The target is a DUF1416 domain-containing protein from an Actinomycetes bacterium.

Target sequence: MCGANPERTQTGDYAITGTVAVDGVRRPGAYVRLLDKDGEFVAESPTSREGSFAFFAAPGDWTVRLILPTGSIDRRTVLTEKGGASVEFAV

Starting binder sequence: QGVSEARVRRYFERMLRQILLLALGNPGARHMSIEELVRRVKASPAARERVREQLELYRSLPPEEGDPAAEAARRLLIEYVEEVLLQ

Predicted complex (target, then binder):
Amino acid sequence: MCGANPERTQTGDYAITGTVAVDGVRRPGAYVRLLDKDGEFVAESPTSREGSFAFFAAPGDWTVRLILPTGSIDRRTVLTEKGGASVEFAV
Amino acid sequence: QGVSEARVRRYFERMLRQILLLALGNPGARHMSIEELVRRVKASPAARERVREQLELYRSLPPEEGDPAAEAARRLLIEYVEEVLLQ
């Protein structure tokens, strides 16, 4: 299903994208937050029906936080001027 | 109590900005004001459809425990999208 989070075919530049899977199953409706280098909240998005998420952000150091009932998981990534970064959660 | 109006407004604006940017699909728009982004989204049938899809995701989520400001912001976001963006 290609519902609420279609492929980013038009402008993939400066995007942090990724997926969330829990116990091998893509998890829709998980909250994912984008935090800046100082840990400040910048954006939040639920994962799509396919368990995917996307943020547009300026180049720099970013933290992507997955929020689950059992706690949160952080992944750091670097978004460069050359294009997007991909962050995967398999928990 | 413990829920700052300023924090709720800040979260709301940040969430709204991301919905608008994703709907337009143009990272160069990240420097535009929310007012300009809204205008562009409302003028684009494709962008409005992407906003509608995001709204359905937000409506399907259970309330988030442990962060009242984020929850309040999500409620405001749903209301704004329905009444302003999708009218």

All structures and changes in binding described here are computational predictions, unconfirmed by measurement.

Binding after R14Q and L57A is predicted to be worse than that of the baseline, the best design so far and at present the starting binder. R14, in the binder's first helix, hydrogen-bonds to the backbone of target F41 and lies against target F41 and V42. L57, in the fourth helix, only grazes target P46, T47 and S48. The mutant cannot be placed reliably on the target, and the loss cannot be assigned to either substitution.

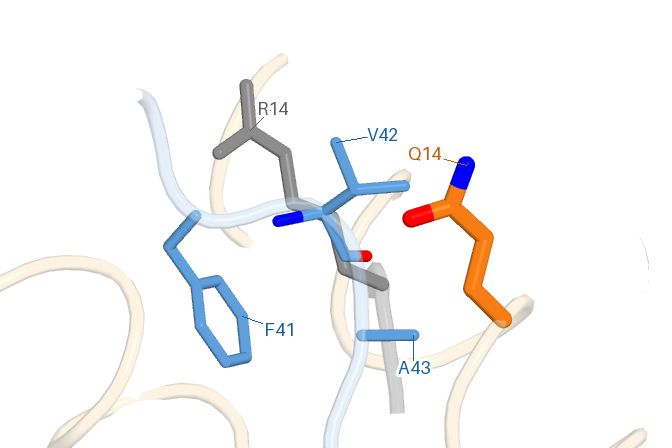
R14Q, with the old side chain in gray, the new one in orange, and target F41, V42 and A43 in blue. Dashes in these pictures mark polar contacts in a single prediction; the text counts only contacts that most of the models share.

R14E with L57F on the binder: predicted binding goes down. Position 14 now reverses its charge and position 57 grows, again with no dependable bound structure. Loss of the arginine is common to both mutants and is a plausible cause, though unproven.

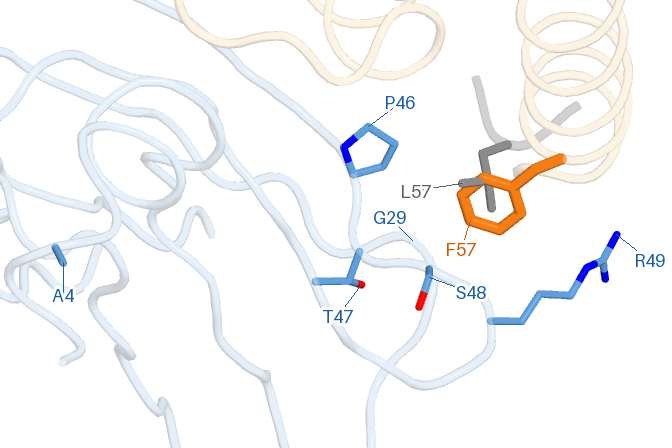
L57F beside target P46, T47 and S48.

If L61H were made, the prediction is that binding would improve. The leucine, in a binder loop, touches target G29, Y31 and P46. Histidine rests against target P28 and G29, and its backbone hydrogen-bonds to target Y31. Binder P63 also meets that tyrosine, while binder E64 and D67 lose their salt bridges to target R33. A compact, polar ring may let the loop settle more favorably. L61H enters the baseline.

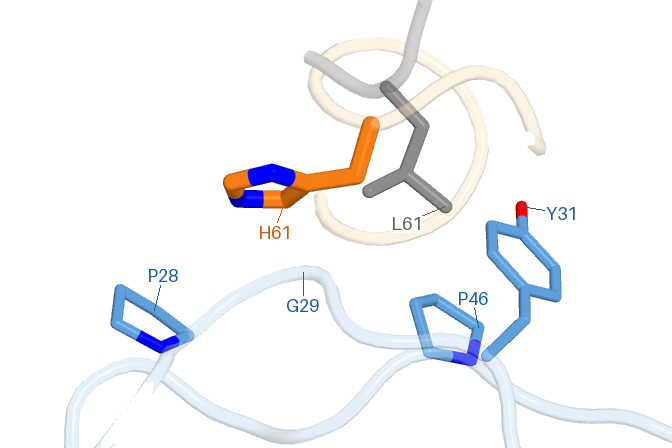
L61H among target P28, G29, Y31 and P46.

Binding after H61R is expected to be weaker than the baseline's. No trustworthy pose emerges to show what replaces the histidine's contacts with target P28, G29 and Y31. A long, charged side chain may fit poorly where the shorter leucine and histidine are accommodated.

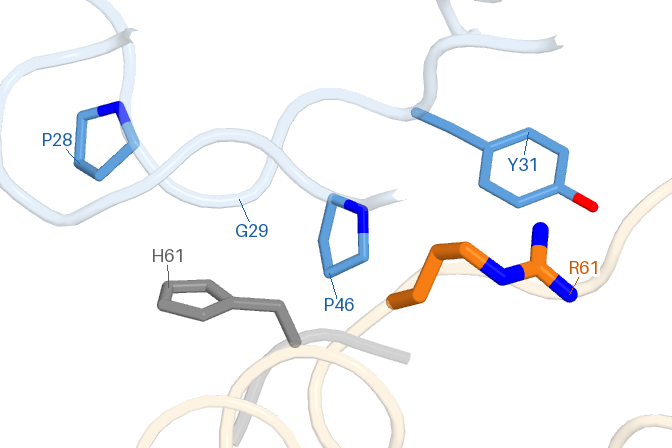
H61R near target P28, G29, Y31 and P46.

Q18K with E53T on the binder: computed binding falls sharply. Q18, in the first helix, touches target A43 and F56 and hydrogen-bonds to the F56 backbone, whereas binder E53 has no lasting partner. The mutant's placement is uncertain. Lysine lacks glutamine's ability to both donate and accept hydrogen bonds, which makes it the likelier culprit, but the pair is not separated.

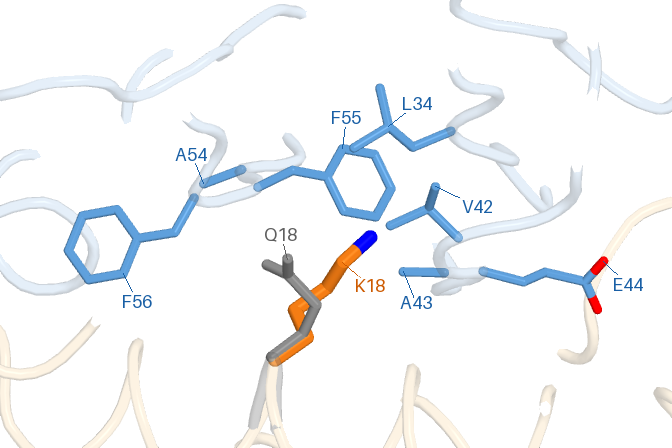
Q18K, laid onto the earlier design's pose, with target A43, F55 and F56.

With Q18T alone, modelled binding would probably be compromised. Threonine gives up the contacts with target A43 and F56 and bonds instead to the backbone of target A54, and the binder shifts. Together with the lysine mutant, this suggests that the site favors both the reach and the neutral amide of glutamine.

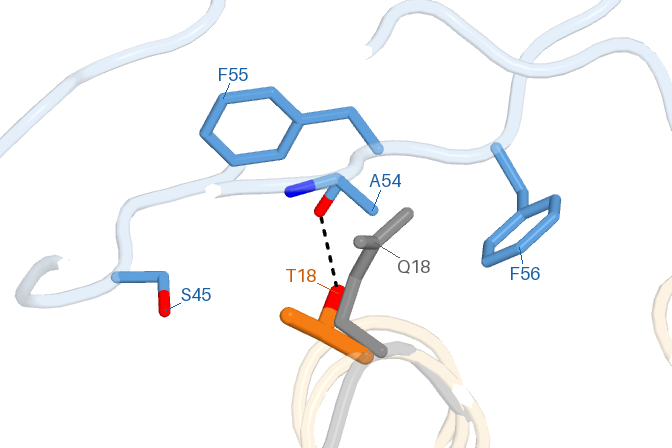
Q18T, with the old binder laid onto the new pose, near target A54, F55 and F56.

Binding after Y58W is predicted to be far better than the baseline's. The tyrosine, in the fourth helix, lies against target Y31, S45 and P46 and hydrogen-bonds to the backbone of target E44. Tryptophan keeps that bond and the P46 contact. Elsewhere, binder R14 gains a salt bridge to target D36, and binder Y11 and L22 reach target E40 and F55, respectively. Aromatic faces pair well with proline rings, and the broad indole may seat the whole binder better. Y58W is carried forward.

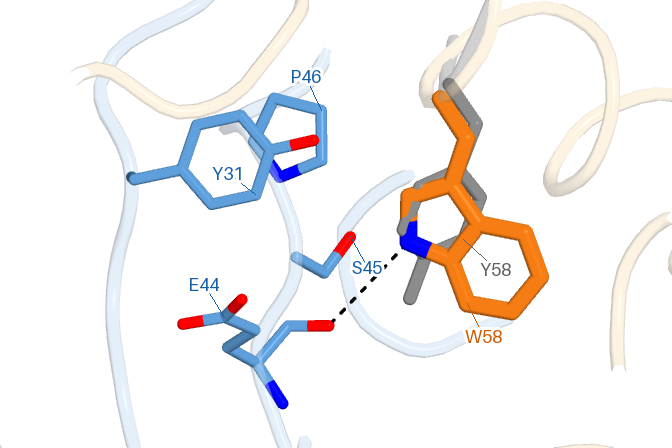
Y58W with target Y31, E44, S45 and P46.

W58N on the binder: predicted binding drops steeply. Asparagine hydrogen-bonds to target Y31 but loses target E44 and P46. The binder moves, breaking the bridge from its R14 to target D36. A small polar group apparently cannot replace an aromatic surface here.

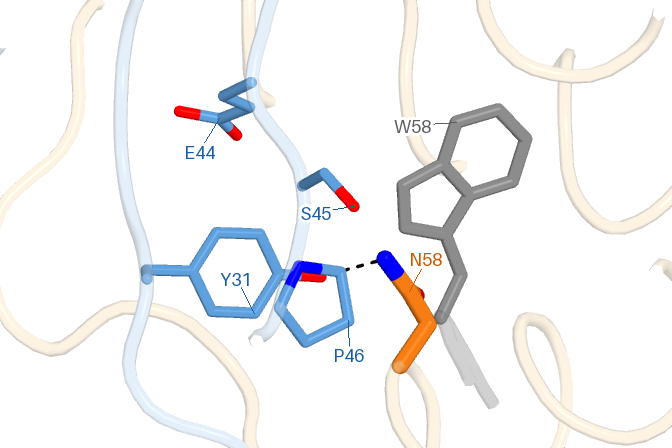
W58N with target Y31, E44, S45 and P46.

If R50E were made, computed binding would likely suffer. R50, in the fourth helix, touches target M1, whereas glutamate finds no steady partner. Binder R14 also loses its salt bridges to target D36 and E40. Added negative charge may be unwelcome against a target with these acidic groups, though the local contact does not explain the distant losses.

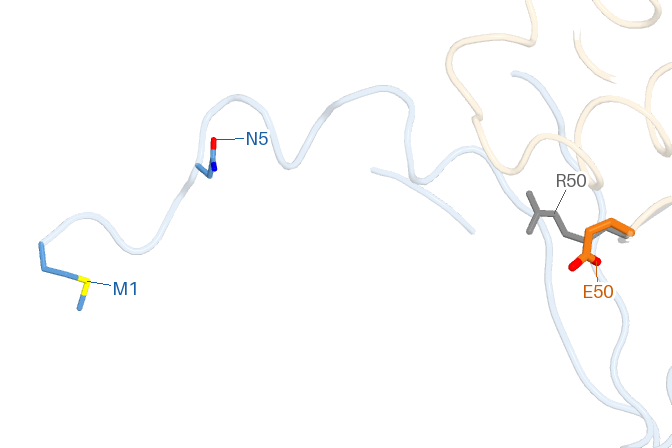
R50E near target M1 and N5.

Binding after L21R is modelled as worse than the baseline's. Both side chains reach from the first helix to target F56, but binder R30 loses its own contact with that ring, and binder W58 loses its bond to the target E44 backbone. Leucine probably suits this hydrophobic spot better than a charge brought close to R30.

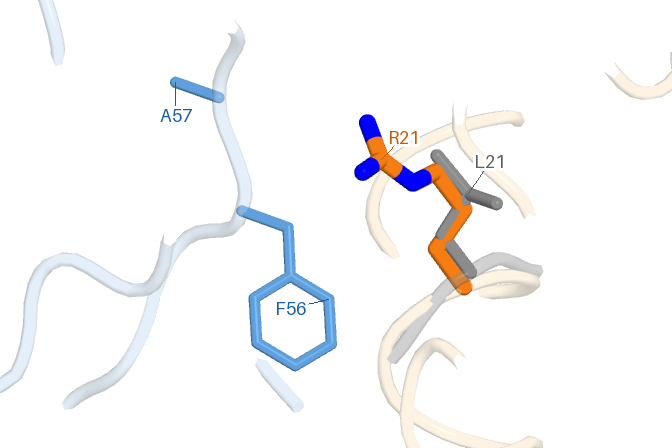
L21R beside target F56 and A57.

Q54M on the binder: expected binding is much lower. Q54, in the fourth helix, touches target C2 and hydrogen-bonds to target S45. Methionine is similar in size but lacks the amide, and it holds no stable contact. The pose changes and binder R14 parts from target D36, suggesting that the bond to S45 helps position the binder.

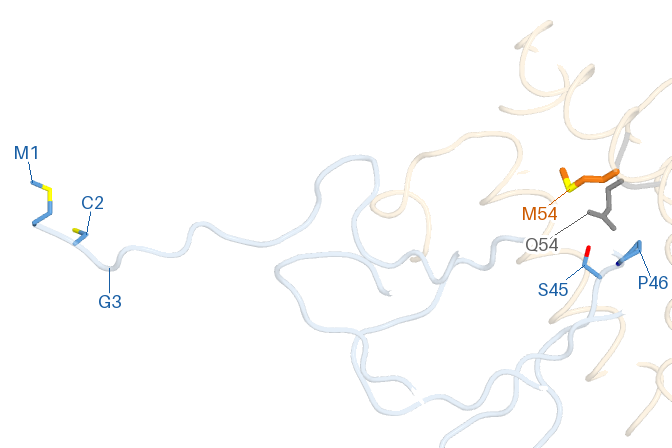
Q54M with target C2, S45 and P46.

If R14L and L21F were made, predicted binding would be badly compromised. Leucine at 14 retains the contact with target V42 but loses the salt bridges to target D36 and E40 and the bond to the F41 backbone. Phenylalanine at 21 still meets target F56, and the binder shifts. The missing polar contacts offer the readier explanation, although the added bulk at 21 may contribute.

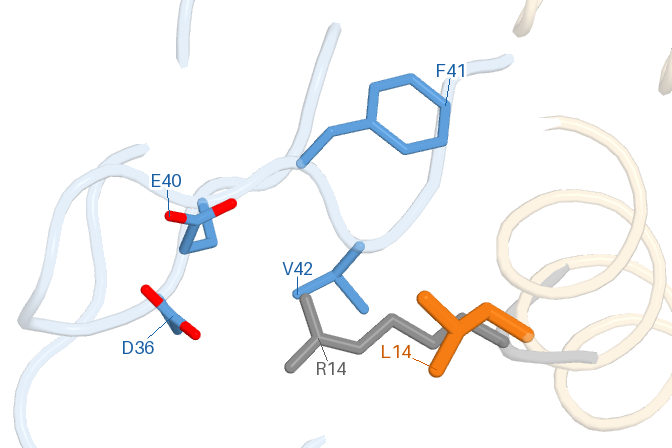
R14L with target D36, E40, F41 and V42.

Binding after H61R, now in the baseline containing W58, is predicted to be far worse. Histidine here touches target G29 and P46, with its backbone bonded to target Y31. Arginine merely brushes target Y31 and E44, and in the displaced pose binder M15 and Q18 both leave target A43. The result again suggests that this loop site needs a compact residue.

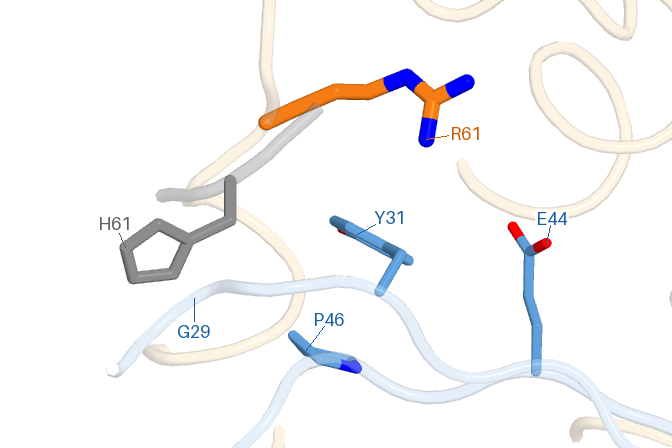
H61R with target G29, Y31, E44 and P46.

P63W on the binder: modelled binding is down by a large margin. The loop proline rests on target Y31. Tryptophan keeps that contact and adds target I67, and binder E65 gains a salt bridge to target R33. However, binder L57 leaves target P46, and binder W58 loses its bond to the target E44 backbone. Proline's rigidity may matter more than extra surface.

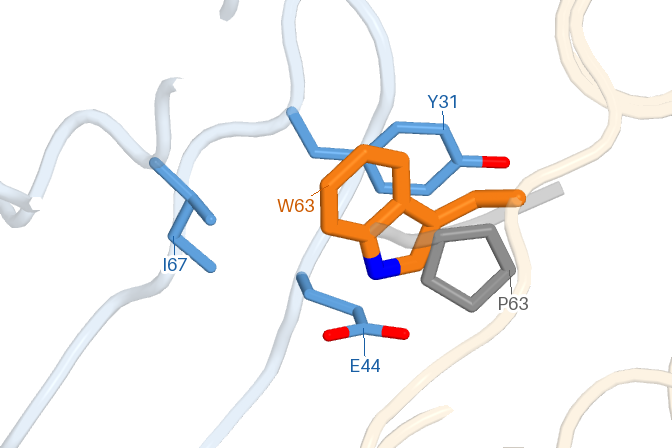
P63W with target Y31, E44 and I67.

If N26D and E65R were made, the computation indicates that binding would improve. Both lie in binder loops, and neither residue at 26 engages the target steadily. At 65, glutamate touches target I67, whereas arginine hydrogen-bonds to the backbone of target L68 and lies along target P69. The first helix meanwhile loses contacts with target E40. Arginine's reach and hydrogen-bond donors offer a plausible source of the gain, but its effect is not isolated. Both substitutions join the baseline.

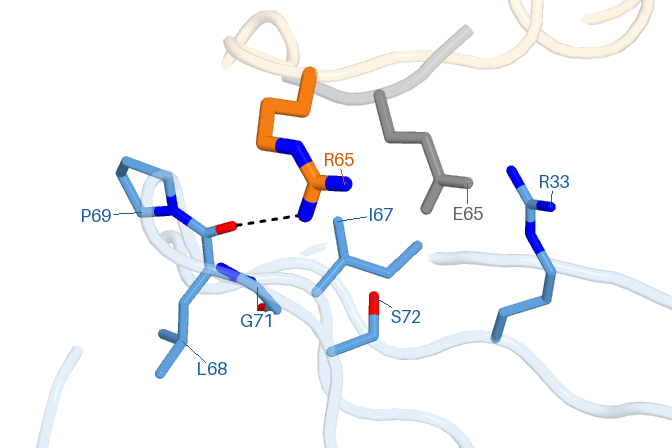
E65R with target I67, L68 and P69.

Binding after R30Q is expected to be poorer than the baseline's. In the second helix, either residue touches target Y14 and F56, though the mutant loses the contact between binder Q18 and target F55. Arginine's flat, positive tip may interact better with aromatic rings, but the contacts alone do not settle this.

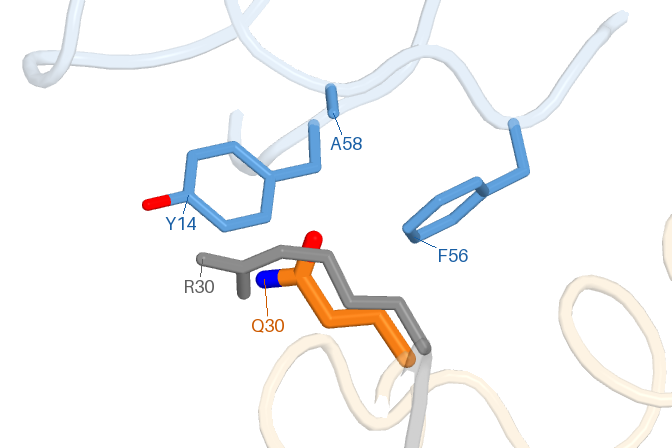
R30Q with target Y14, F56 and A58.

R14P with E53Q on the binder: predicted binding falls a long way. Proline touches target F41 and V42 but forfeits the D36 salt bridge and the F41 backbone bond, while binder position 53 stays unengaged. Binder M15, Q18 and L22 all lose contacts, consistent with proline distorting their helix, although E53Q cannot be excluded as a contributor.

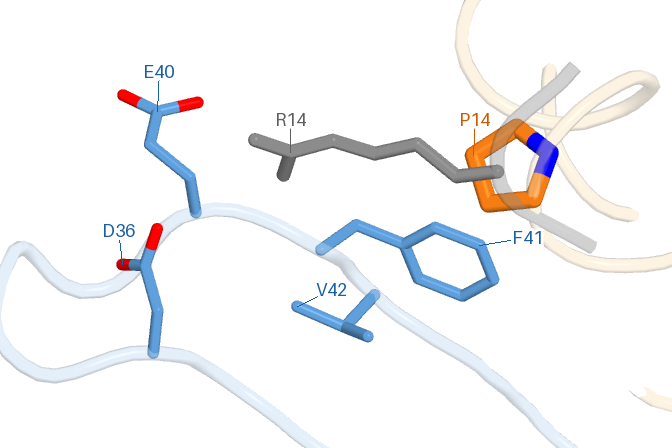
R14P with target D36, E40, F41 and V42.

If W58F were made, modelled binding would probably be about the same. In this baseline, tryptophan's only steady contact is target P46. Phenylalanine touches target Y31, E44, S45 and P46, while binder M15 and A70 lose contacts elsewhere. Since phenylalanine has no side-chain donor, ring packing seems more important here than hydrogen bonding, though the contacts do not explain why tyrosine fared worse than tryptophan. W58 stays.

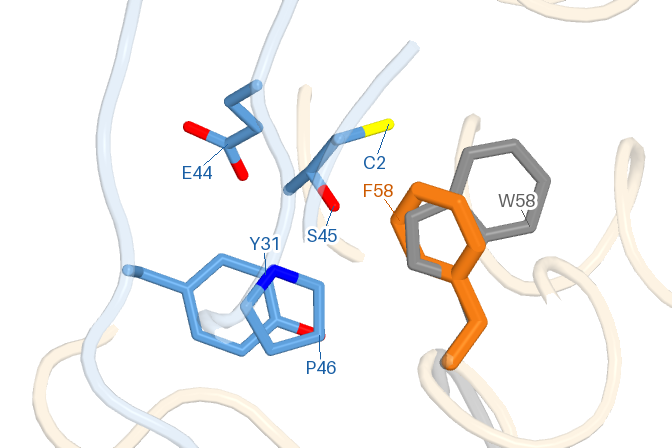
W58F with target Y31, E44, S45 and P46.

The best design overall carries N26D, Y58W, L61H and E65R. It has a confidently modelled interface and is predicted to bind far better than the starting binder.

Final binder sequence: QGVSEARVRRYFERMLRQILLLALGDPGARHMSIEELVRRVKASPAARERVREQLELWRSHPPERGDPAAEAARRLLIEYVEEVLLQ

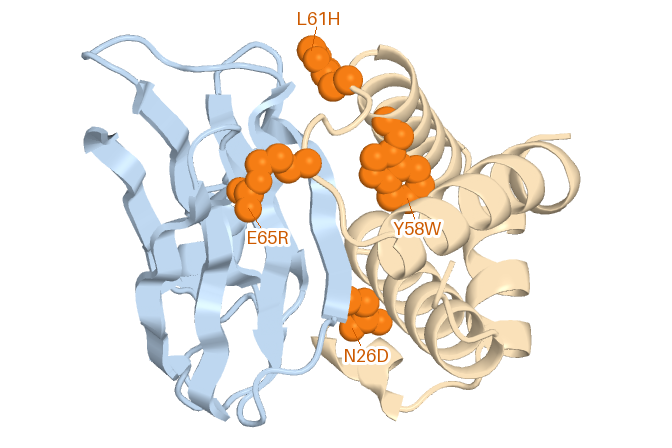
The final complex, with the target pale blue, the binder pale orange, and side chains that differ from the start as orange spheres.

The predictions favor a binder that covers the target's exposed rings and is positioned by polar contacts, often to backbone. In the binder's first helix, that means arginine at 14 for target D36 and F41, glutamine at 18 for the target F56 backbone, and leucine at 21 against the F56 ring. The evidence for R14 comes only from paired substitutions. Binder Y11, M15 and L22 add packing around target F41, A43 and F55 but are untested, and arginine at 30 is preferred beside target Y14 and F56.

In the fourth helix and the following loop, the predictions favor arginine at 50, glutamine at 54 for target S45, and tryptophan or phenylalanine at 58 over target P46. Histidine at 61 and proline at 63 suit the area around target Y31, and arginine at 65, tested only with D26, reaches target L68 and P69. They disfavor removing the polar anchors at 14, 18 and 54, placing a positive charge at 21 or 61 or a negative one at 50, putting a small polar residue at 58, and replacing the proline at 63 with a bulky ring.